The target is GSK3B-interacting protein from Cecidomyiini: MSAIQNPNNGCDAINWPDEANAVINDIKSHVRQLFISTILPPTDLDIYLNCETLESKKCTIRLSNDGFQIVSNSFDKIEDLNGYPYETPYALLNELSPAYINSFGNELTNALFNLQRNEE

The starting nanobody, numbered sequentially rather than by an antibody scheme, is: QVQLVESGGGLVQPGGSLRLSCAASGFTLSKYDSSWVRQAPGEGFEWVSSIDTGGRTWDGDSAKGRFTTSRDDAKNTLYLQMSNLQPEDTGVYYCATYYFDGGHIVIHSWGQGTQVTVSS

Predicted starting complex, target first:
Amino acid sequence: MSAIQNPNNGCDAINWPDEANAVINDIKSHVRQLFISTILPPTDLDIYLNCETLESKKCTIRLSNDGFQIVSNSFDKIEDLNGYPYETPYALLNELSPAYINSFGNELTNALFNLQRNEE
Amino acid sequence: QVQLVESGGGLVQPGGSLRLSCAASGFTLSKYDSSWVRQAPGEGFEWVSSIDTGGRTWDGDSAKGRFTTSRDDAKNTLYLQMSNLQPEDTGVYYCATYYFDGGHIVIHSWGQGTQVTVSS
């Protein structure tokens, strides 16, 4: 499950490492690398992910209640870029990575091709 | 019984618009990710557009700026609004529901398709 859950508004702090790992598990097959930064520590409010797209483009992503923000064009850095937050990692990668869109599309269409072949 | 049924296809002139529907029965559509794909005669599948369980969308290159995927949870129906249609958009359009297992797409269900023909 890739969605951030908010099961009990205002009572429990979000476990950001668990949320980050859920995102990683959901989209890891669509990028070259996606992992939690060991240099930029998580806080009660956020966690940082390092992402290398299929184009070998690197970035640091801040995951928080605001969503997904690119904070630098390299690993393990905060550079105060255009920090517009995206609600989903898909929206962020759709902006960043044409190859992600192709990788996802190829996997989906291959799955359908295999089903169509088996139905014949 | 799980079923997806596409409708709304037809013959349209270049520059025209169509709205496709995909009615789900036997399951709750919004519990799965959903996609539109298409297939031209003699060709493989092409991914068009997707919507996740939370209602967020992303599009393939061919759909960007022209097609909009939406879901009406009360009607258990997925829609594809297509505009500025061109002859290369001709094909059979399918909807499919899917989920991720271990980072890989698993098709849950898909429909029989609806024909869209764009011709002068």

All structures and binding effects here are computed rather than measured, and may be mistaken.

The first variant is S35M+I105S. In the binder, S35 of CDR1 grazes target F104 and L108, while I105 of CDR3 rests against target F104, E107 and L108 and makes a backbone hydrogen bond to E107. The pair is predicted to diminish binding sharply, so the starting design remains the parent. No reliable complex emerges, perhaps because serine cannot cover the hydrophobic patch as isoleucine does.

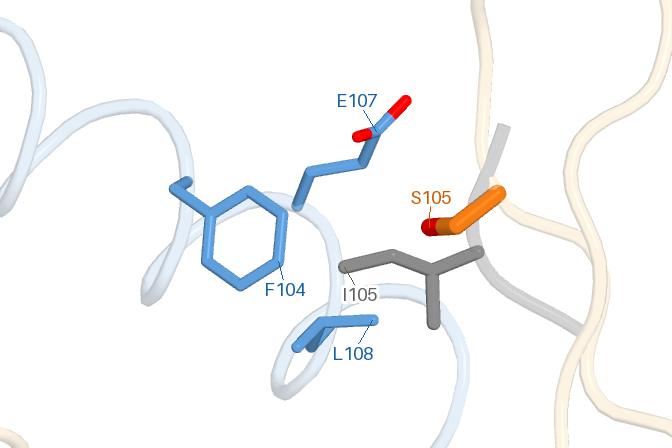
I105S beside target F104, E107 and L108, with the old side chain gray, the new one orange and target residues blue. The close-ups each come from a single predicted structure, whose polar contacts are dashed; the discussion ignores those that don't recur across predictions.

S35I+F100Y changes the same serine along with CDR3's F100, which lightly touches target D26, Y90 and F104. Predicted binding falls steeply, and the parent stays. The nanobody cannot be placed with confidence. Both mutations add bulk, so crowding is one possible cause.

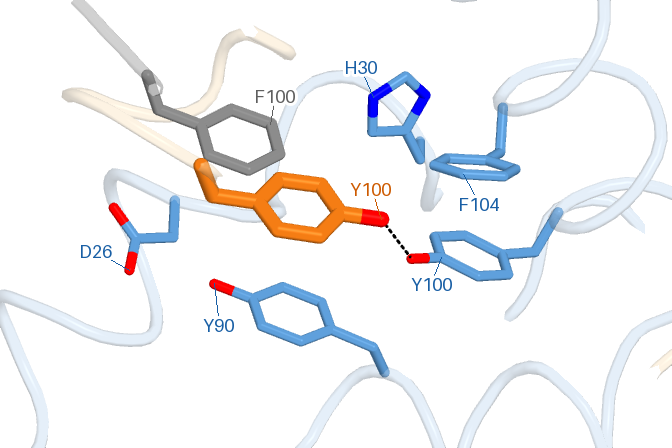
F100Y with target D26, H30, Y90, Y100 and F104.

Next, D59E+I105K alters CDR2's D59, which brushes target N94 and I101, and the isoleucine lying on target F104, E107 and L108. This is predicted to diminish binding greatly, with no dependable pose. Although lysine could in principle pair with target E107, its charge probably suits the neighboring hydrophobic residues poorly.

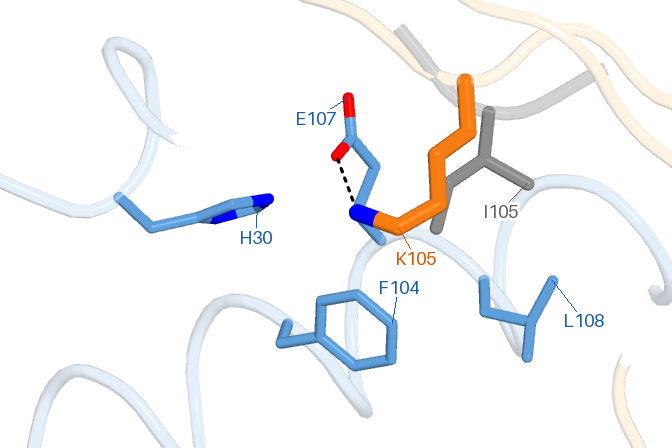
I105K with target H30, F104, E107 and L108.

In W58F+Y98F+H104R, CDR2's W58 starts against target Y90 and F104, CDR3's Y98 against target F104 and L108, and CDR3's H104 at the edge of target E107. The variant is predicted to diminish binding and is dropped. Binder F98 and R104 keep their predecessors' contacts, but F58 now lies on target A91 and N94. Losing the aromatic partners of position 58 may contribute, though no mutation is isolated.

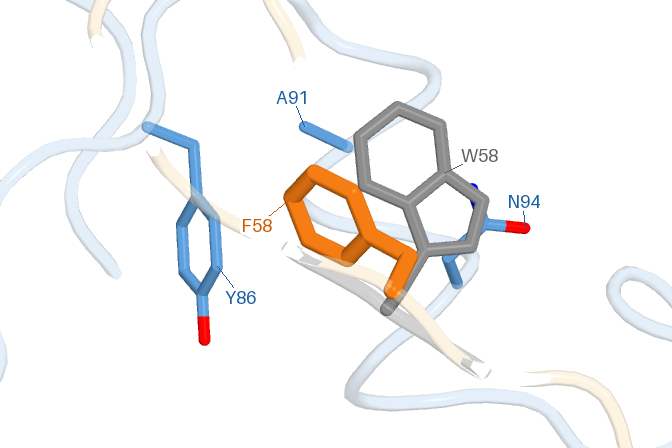
W58F near target Y86, A91 and N94, with the old binder laid onto the new pose.

D52E+F100L lengthens a CDR2 aspartate that has no steady target contact and replaces the ring that skims target D26, Y90 and F104. A large loss of binding is predicted. No trustworthy pose results, and the sparse original contacts do not explain the drop.

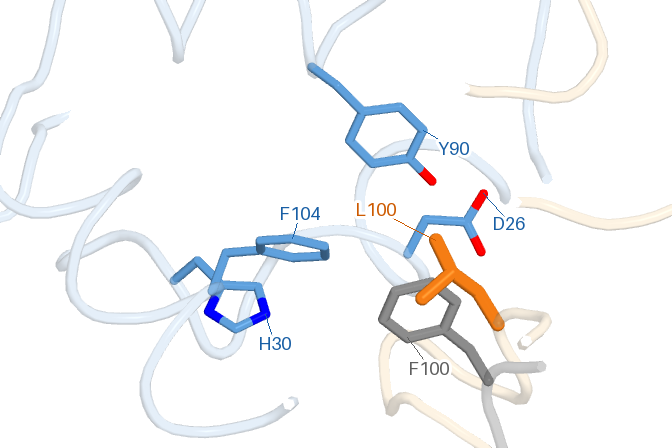
F100L with target D26, H30, Y90 and F104.

S35T+Y98R changes two binder residues facing target F104 and L108, the serine loosely and the tyrosine closely. Together they are predicted to diminish binding severely. The binding mode becomes uncertain, plausibly because arginine brings a charge to a hydrophobic surface.

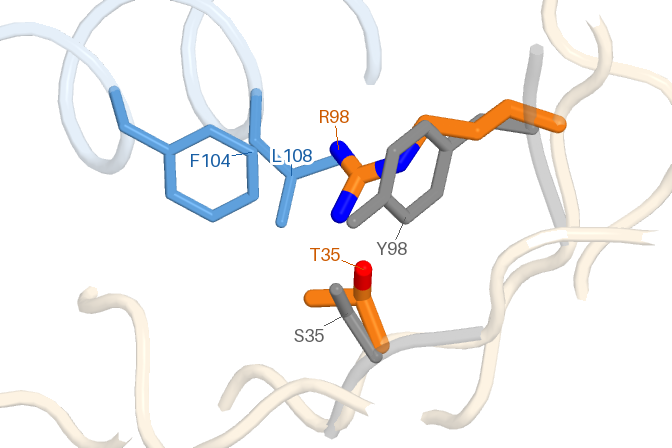
Y98R and S35T near target F104 and L108, with the variant laid onto the parent's pose.

S35I+I105L again replaces the serine near target F104 and L108, this time with the isoleucine that contacts both of them and E107. Modelled binding is much diminished, and no convincing complex forms. Leucine preserves hydrophobicity, so its different branching may matter, or the larger residue at binder position 35 may be responsible.

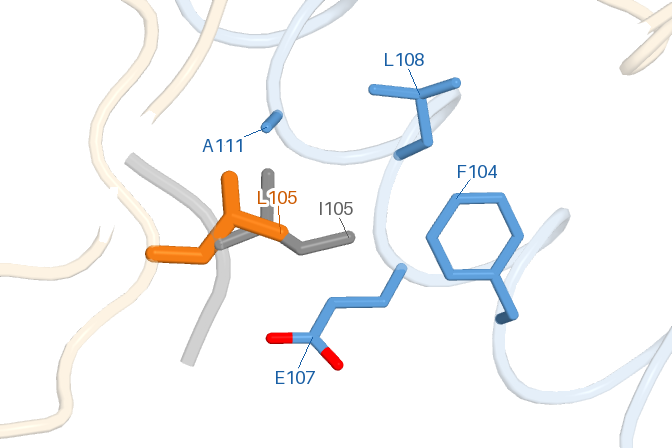
I105L near target F104, E107, L108 and A111, with the variant laid onto the parent's pose.

Y98N+G103R+H104L lies wholly in CDR3. The tyrosine leans on target F104 and L108, the glycine backbone hydrogen-bonds to target S29, and the histidine just reaches target E107. The prediction is a steep decline in binding, without a reliable pose. Asparagine gives up hydrophobic surface, and replacing glycine may restrict the loop's shape.

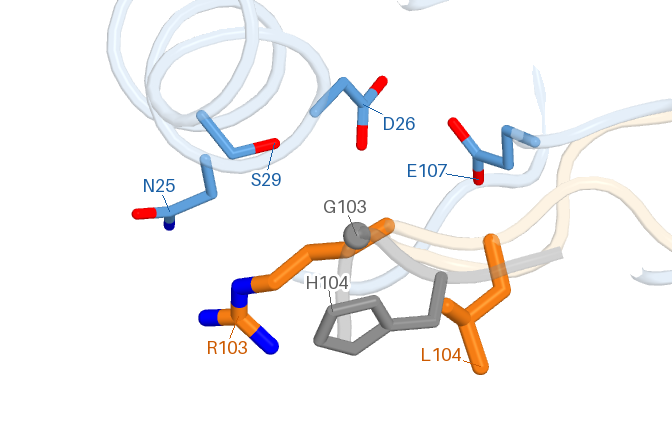
G103R and H104L with target N25, D26, S29 and E107.

Y98N+G103L leaves the histidine alone, changing the tyrosine on target F104 and L108 and the glycine bonded to target S29. It too is predicted to diminish binding heavily, and its placement is unresolved. A loss thus occurs without mutating binder H104, although the polar residue at 98 and the missing glycine cannot be told apart as causes.

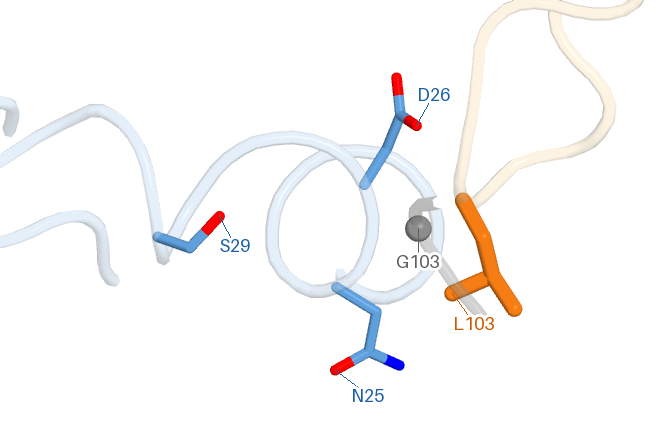
G103L with target N25, D26 and S29.

W58F+Y98L shrinks two binder aromatics, the tryptophan on target Y90 and F104 and the tyrosine on target F104 and L108. The pair is predicted to boost binding greatly and becomes the parent. F58 sits against target N94 and F104, L98 contacts target F104, and the binder's G103 backbone gains a hydrogen bond to target H30. Smaller hydrophobic side chains may let the nanobody settle better around target F104. Since W58F also appears in an earlier losing variant, its companions seem to matter.

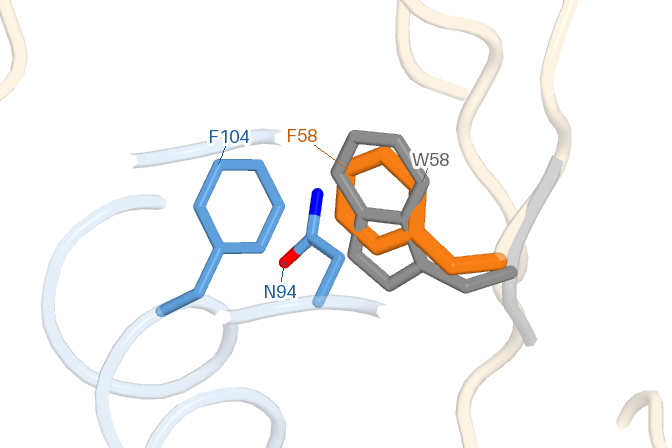
W58F near target N94 and F104, with the old binder laid onto the new pose.

On this parent, D59E+L98F+I105F changes the aspartate grazing target I101, the leucine on target F104, and the isoleucine that lies across target F104, E107 and L108. Binding is predicted to diminish drastically, and no credible pose is found. Two new rings may overfill the space along this helix, though D59E could also contribute.

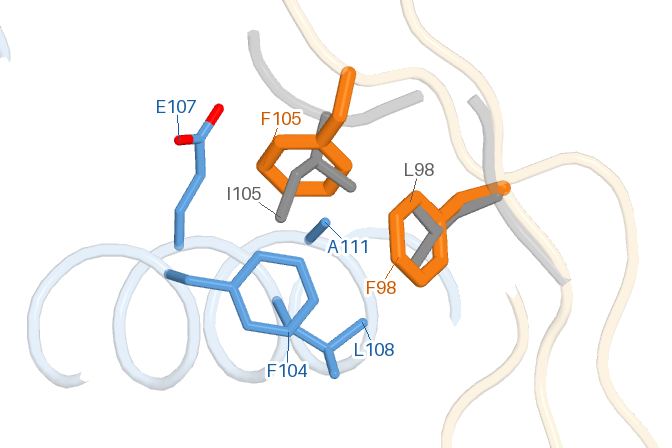
I105F and L98F near target F104, E107, L108 and A111, with the variant laid onto the parent's pose.

S50G+R56K+G102S follows. In CDR2, S50 lightly meets target F104 and R56 rests on target Y86, while CDR3's G102 brushes target D26. The combination is predicted to diminish binding sharply. Binder G50 has no steady contact, K56 trades target Y86 for a salt bridge with E95, S102 skims target N25 and D26, and L98 gains target L108. The additions apparently fail to offset what is lost, so a new salt bridge is no guarantee of improvement.

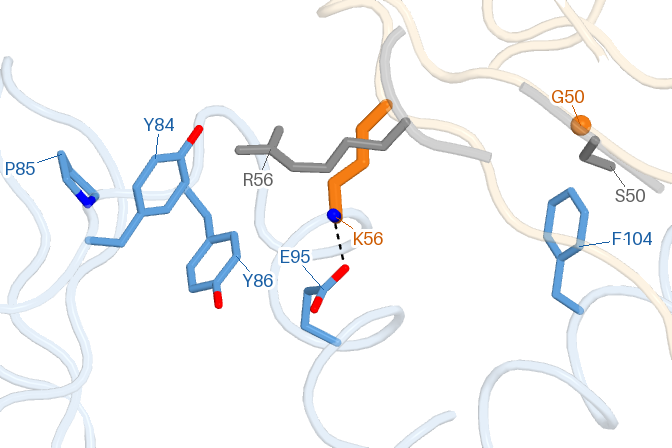
R56K and S50G with target Y84, P85, Y86, E95 and F104.

S35V+G102I puts branched side chains at two lightly engaged sites, the serine near target F104 and L108 and the glycine near target D26. Computed binding drops far below the parent's. With no reliable complex to inspect, crowding at binder position 35 and a constrained CDR3 are only possibilities.

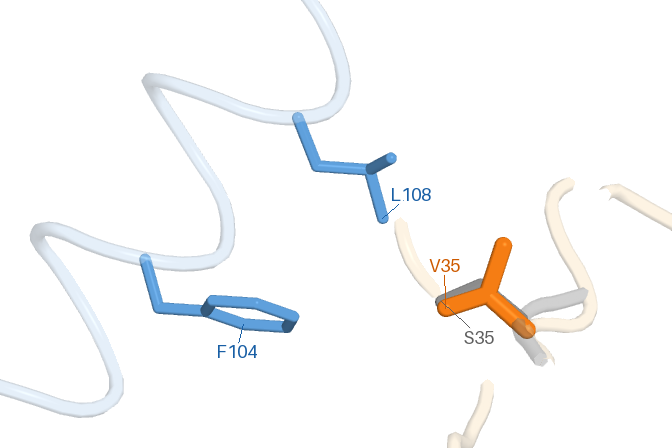
S35V with target F104 and L108.

S35N+L98S+G102L changes that serine and glycine again, along with the leucine contacting target F104. It is predicted to diminish binding greatly. Binder N35 now presses on target L108 and L102 still grazes target D26, but S98 has no steady contact. Binder S50 closes on target F104, F58 leaves it for A91, and framework Q39 loses a hydrogen bond to target Q116. Thinner hydrophobic cover over target F104 is a likely cost.

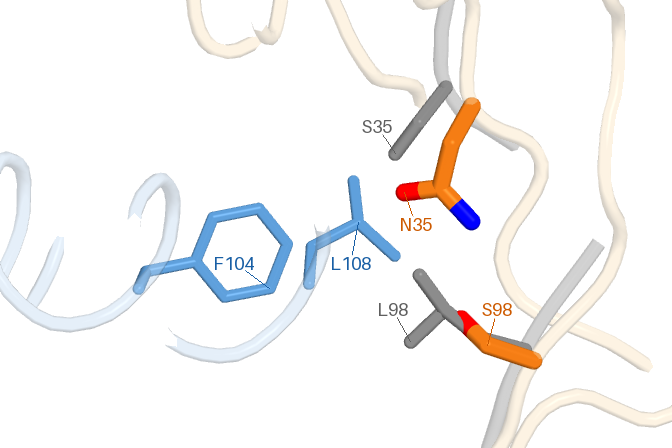
S35N and L98S with target F104 and L108.

S30R+G102R+H104R introduces three arginines. In the parent, CDR1's S30 has no steady contact, G102 brushes target D26, and H104 hydrogen-bonds to target E107. The variant is predicted to boost binding, and all three mutations are carried forward. Binder R104 forms a salt bridge with target E107, while R102 only grazes target D26 and R30 finds no stable partner. Charge complementarity may help, but H104R also occurs in an earlier loss, so it does not ensure a gain.

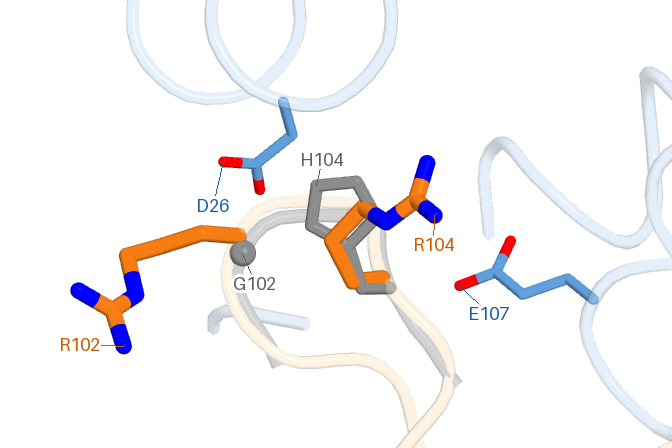
G102R and H104R with target D26 and E107.

R56I+D59W+F100V replaces the arginine on target Y86, the aspartate near target I101, and the phenylalanine that contacts target Y90 and F104 and shares a backbone hydrogen bond with target M1. Predicted binding is far weaker. Binder I56 meets target A91, W59 has no steady contact, and V100 retains only target Y90. Hydrogen bonds from binder Q39 to target Q116 and from the G103 backbone to target Y90 also vanish. Valine may be too short to span the two target rings.

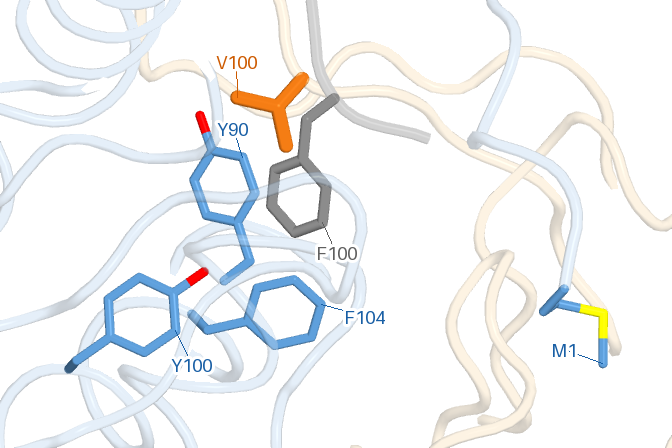
F100V with target M1, Y90, Y100 and F104.

T28R+D33E+T57S changes two CDR1 residues and one in CDR2, none in steady contact with the target. A boost in binding is predicted, making this the new parent. Binder E33 now reaches target F104, and framework W110 gains a hydrogen bond to target E119, while R28 and S57 remain without partners. Glutamate's extra methylene may supply the reach, though indirect effects of the other mutations are possible.

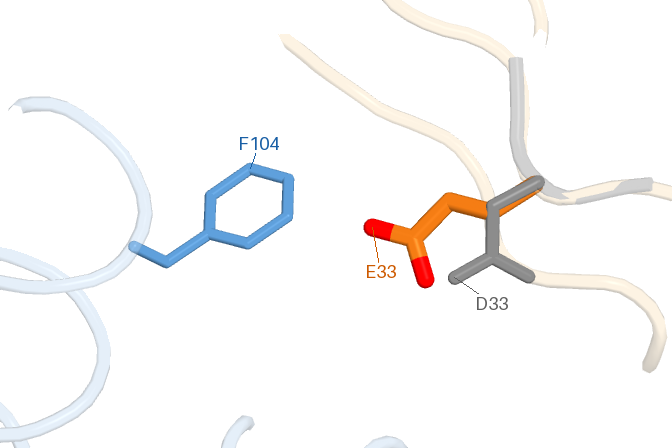
D33E with target F104.

R30S+Y32F+D101Y removes an arginine that, in this parent, forms a salt bridge with target E87, and changes two binder residues lacking steady contacts. Predicted binding is essentially unchanged, and the parent is kept. None of the new residues engages the target, which suggests that the bridge adds little or that the other mutations compensate.

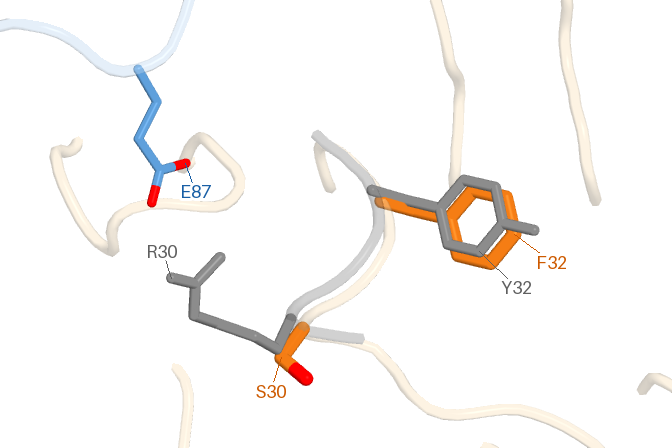
R30S and Y32F with target E87.

The best design carries T28R+S30R+D33E+T57S+W58F+Y98L+G102R+H104R. Its interface is modelled with confidence, and it is predicted to bind far better than the start: QVQLVESGGGLVQPGGSLRLSCAASGFRLRKYESSWVRQAPGEGFEWVSSIDTGGRSFDGDSAKGRFTTSRDDAKNTLYLQMSNLQPEDTGVYYCATLYFDRGRIVIHSWGQGTQVTVSS

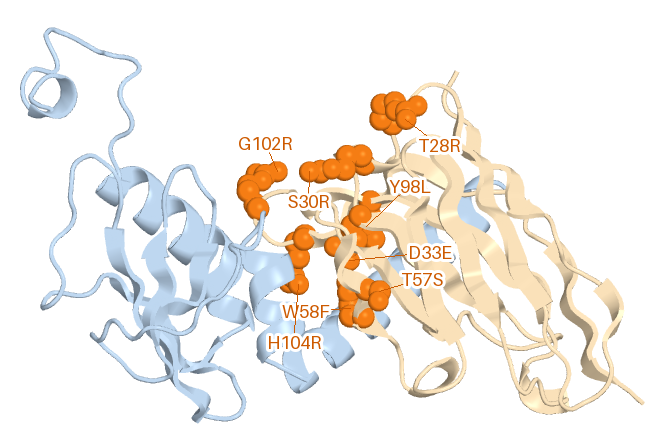
The whole final complex, with the target pale blue, the binder pale orange and side chains that differ from the start as orange spheres.

The predictions favor a binder that covers the target's hydrophobic helical face, especially F104, L108 and L112. Binder framework residues V37, F45, W47 and W110, together with CDR3's I107, provide much of that cover, although no variant tests them. Around target F104, the favored binder set is F58, L98, F100 and I105, joined by E33. Fit appears to count for more than size, since the smaller hydrophobic pair at 58 and 98 gives the largest predicted step up.

Around this core, the predictions favor polar partners: binder R104 pairing with target E107, R56 lying on target Y86 and bonding to the Y84 backbone, Q39 bonding to target Q116, and glycine at 103 offering its backbone to target H30 and Y90. They disfavor variants that enlarge binder S35, put asparagine, serine or arginine at 98, or replace R56, D59, F100, G103 or I105. Each of those changes comes with other mutations, so they are risks to avoid rather than individually established causes.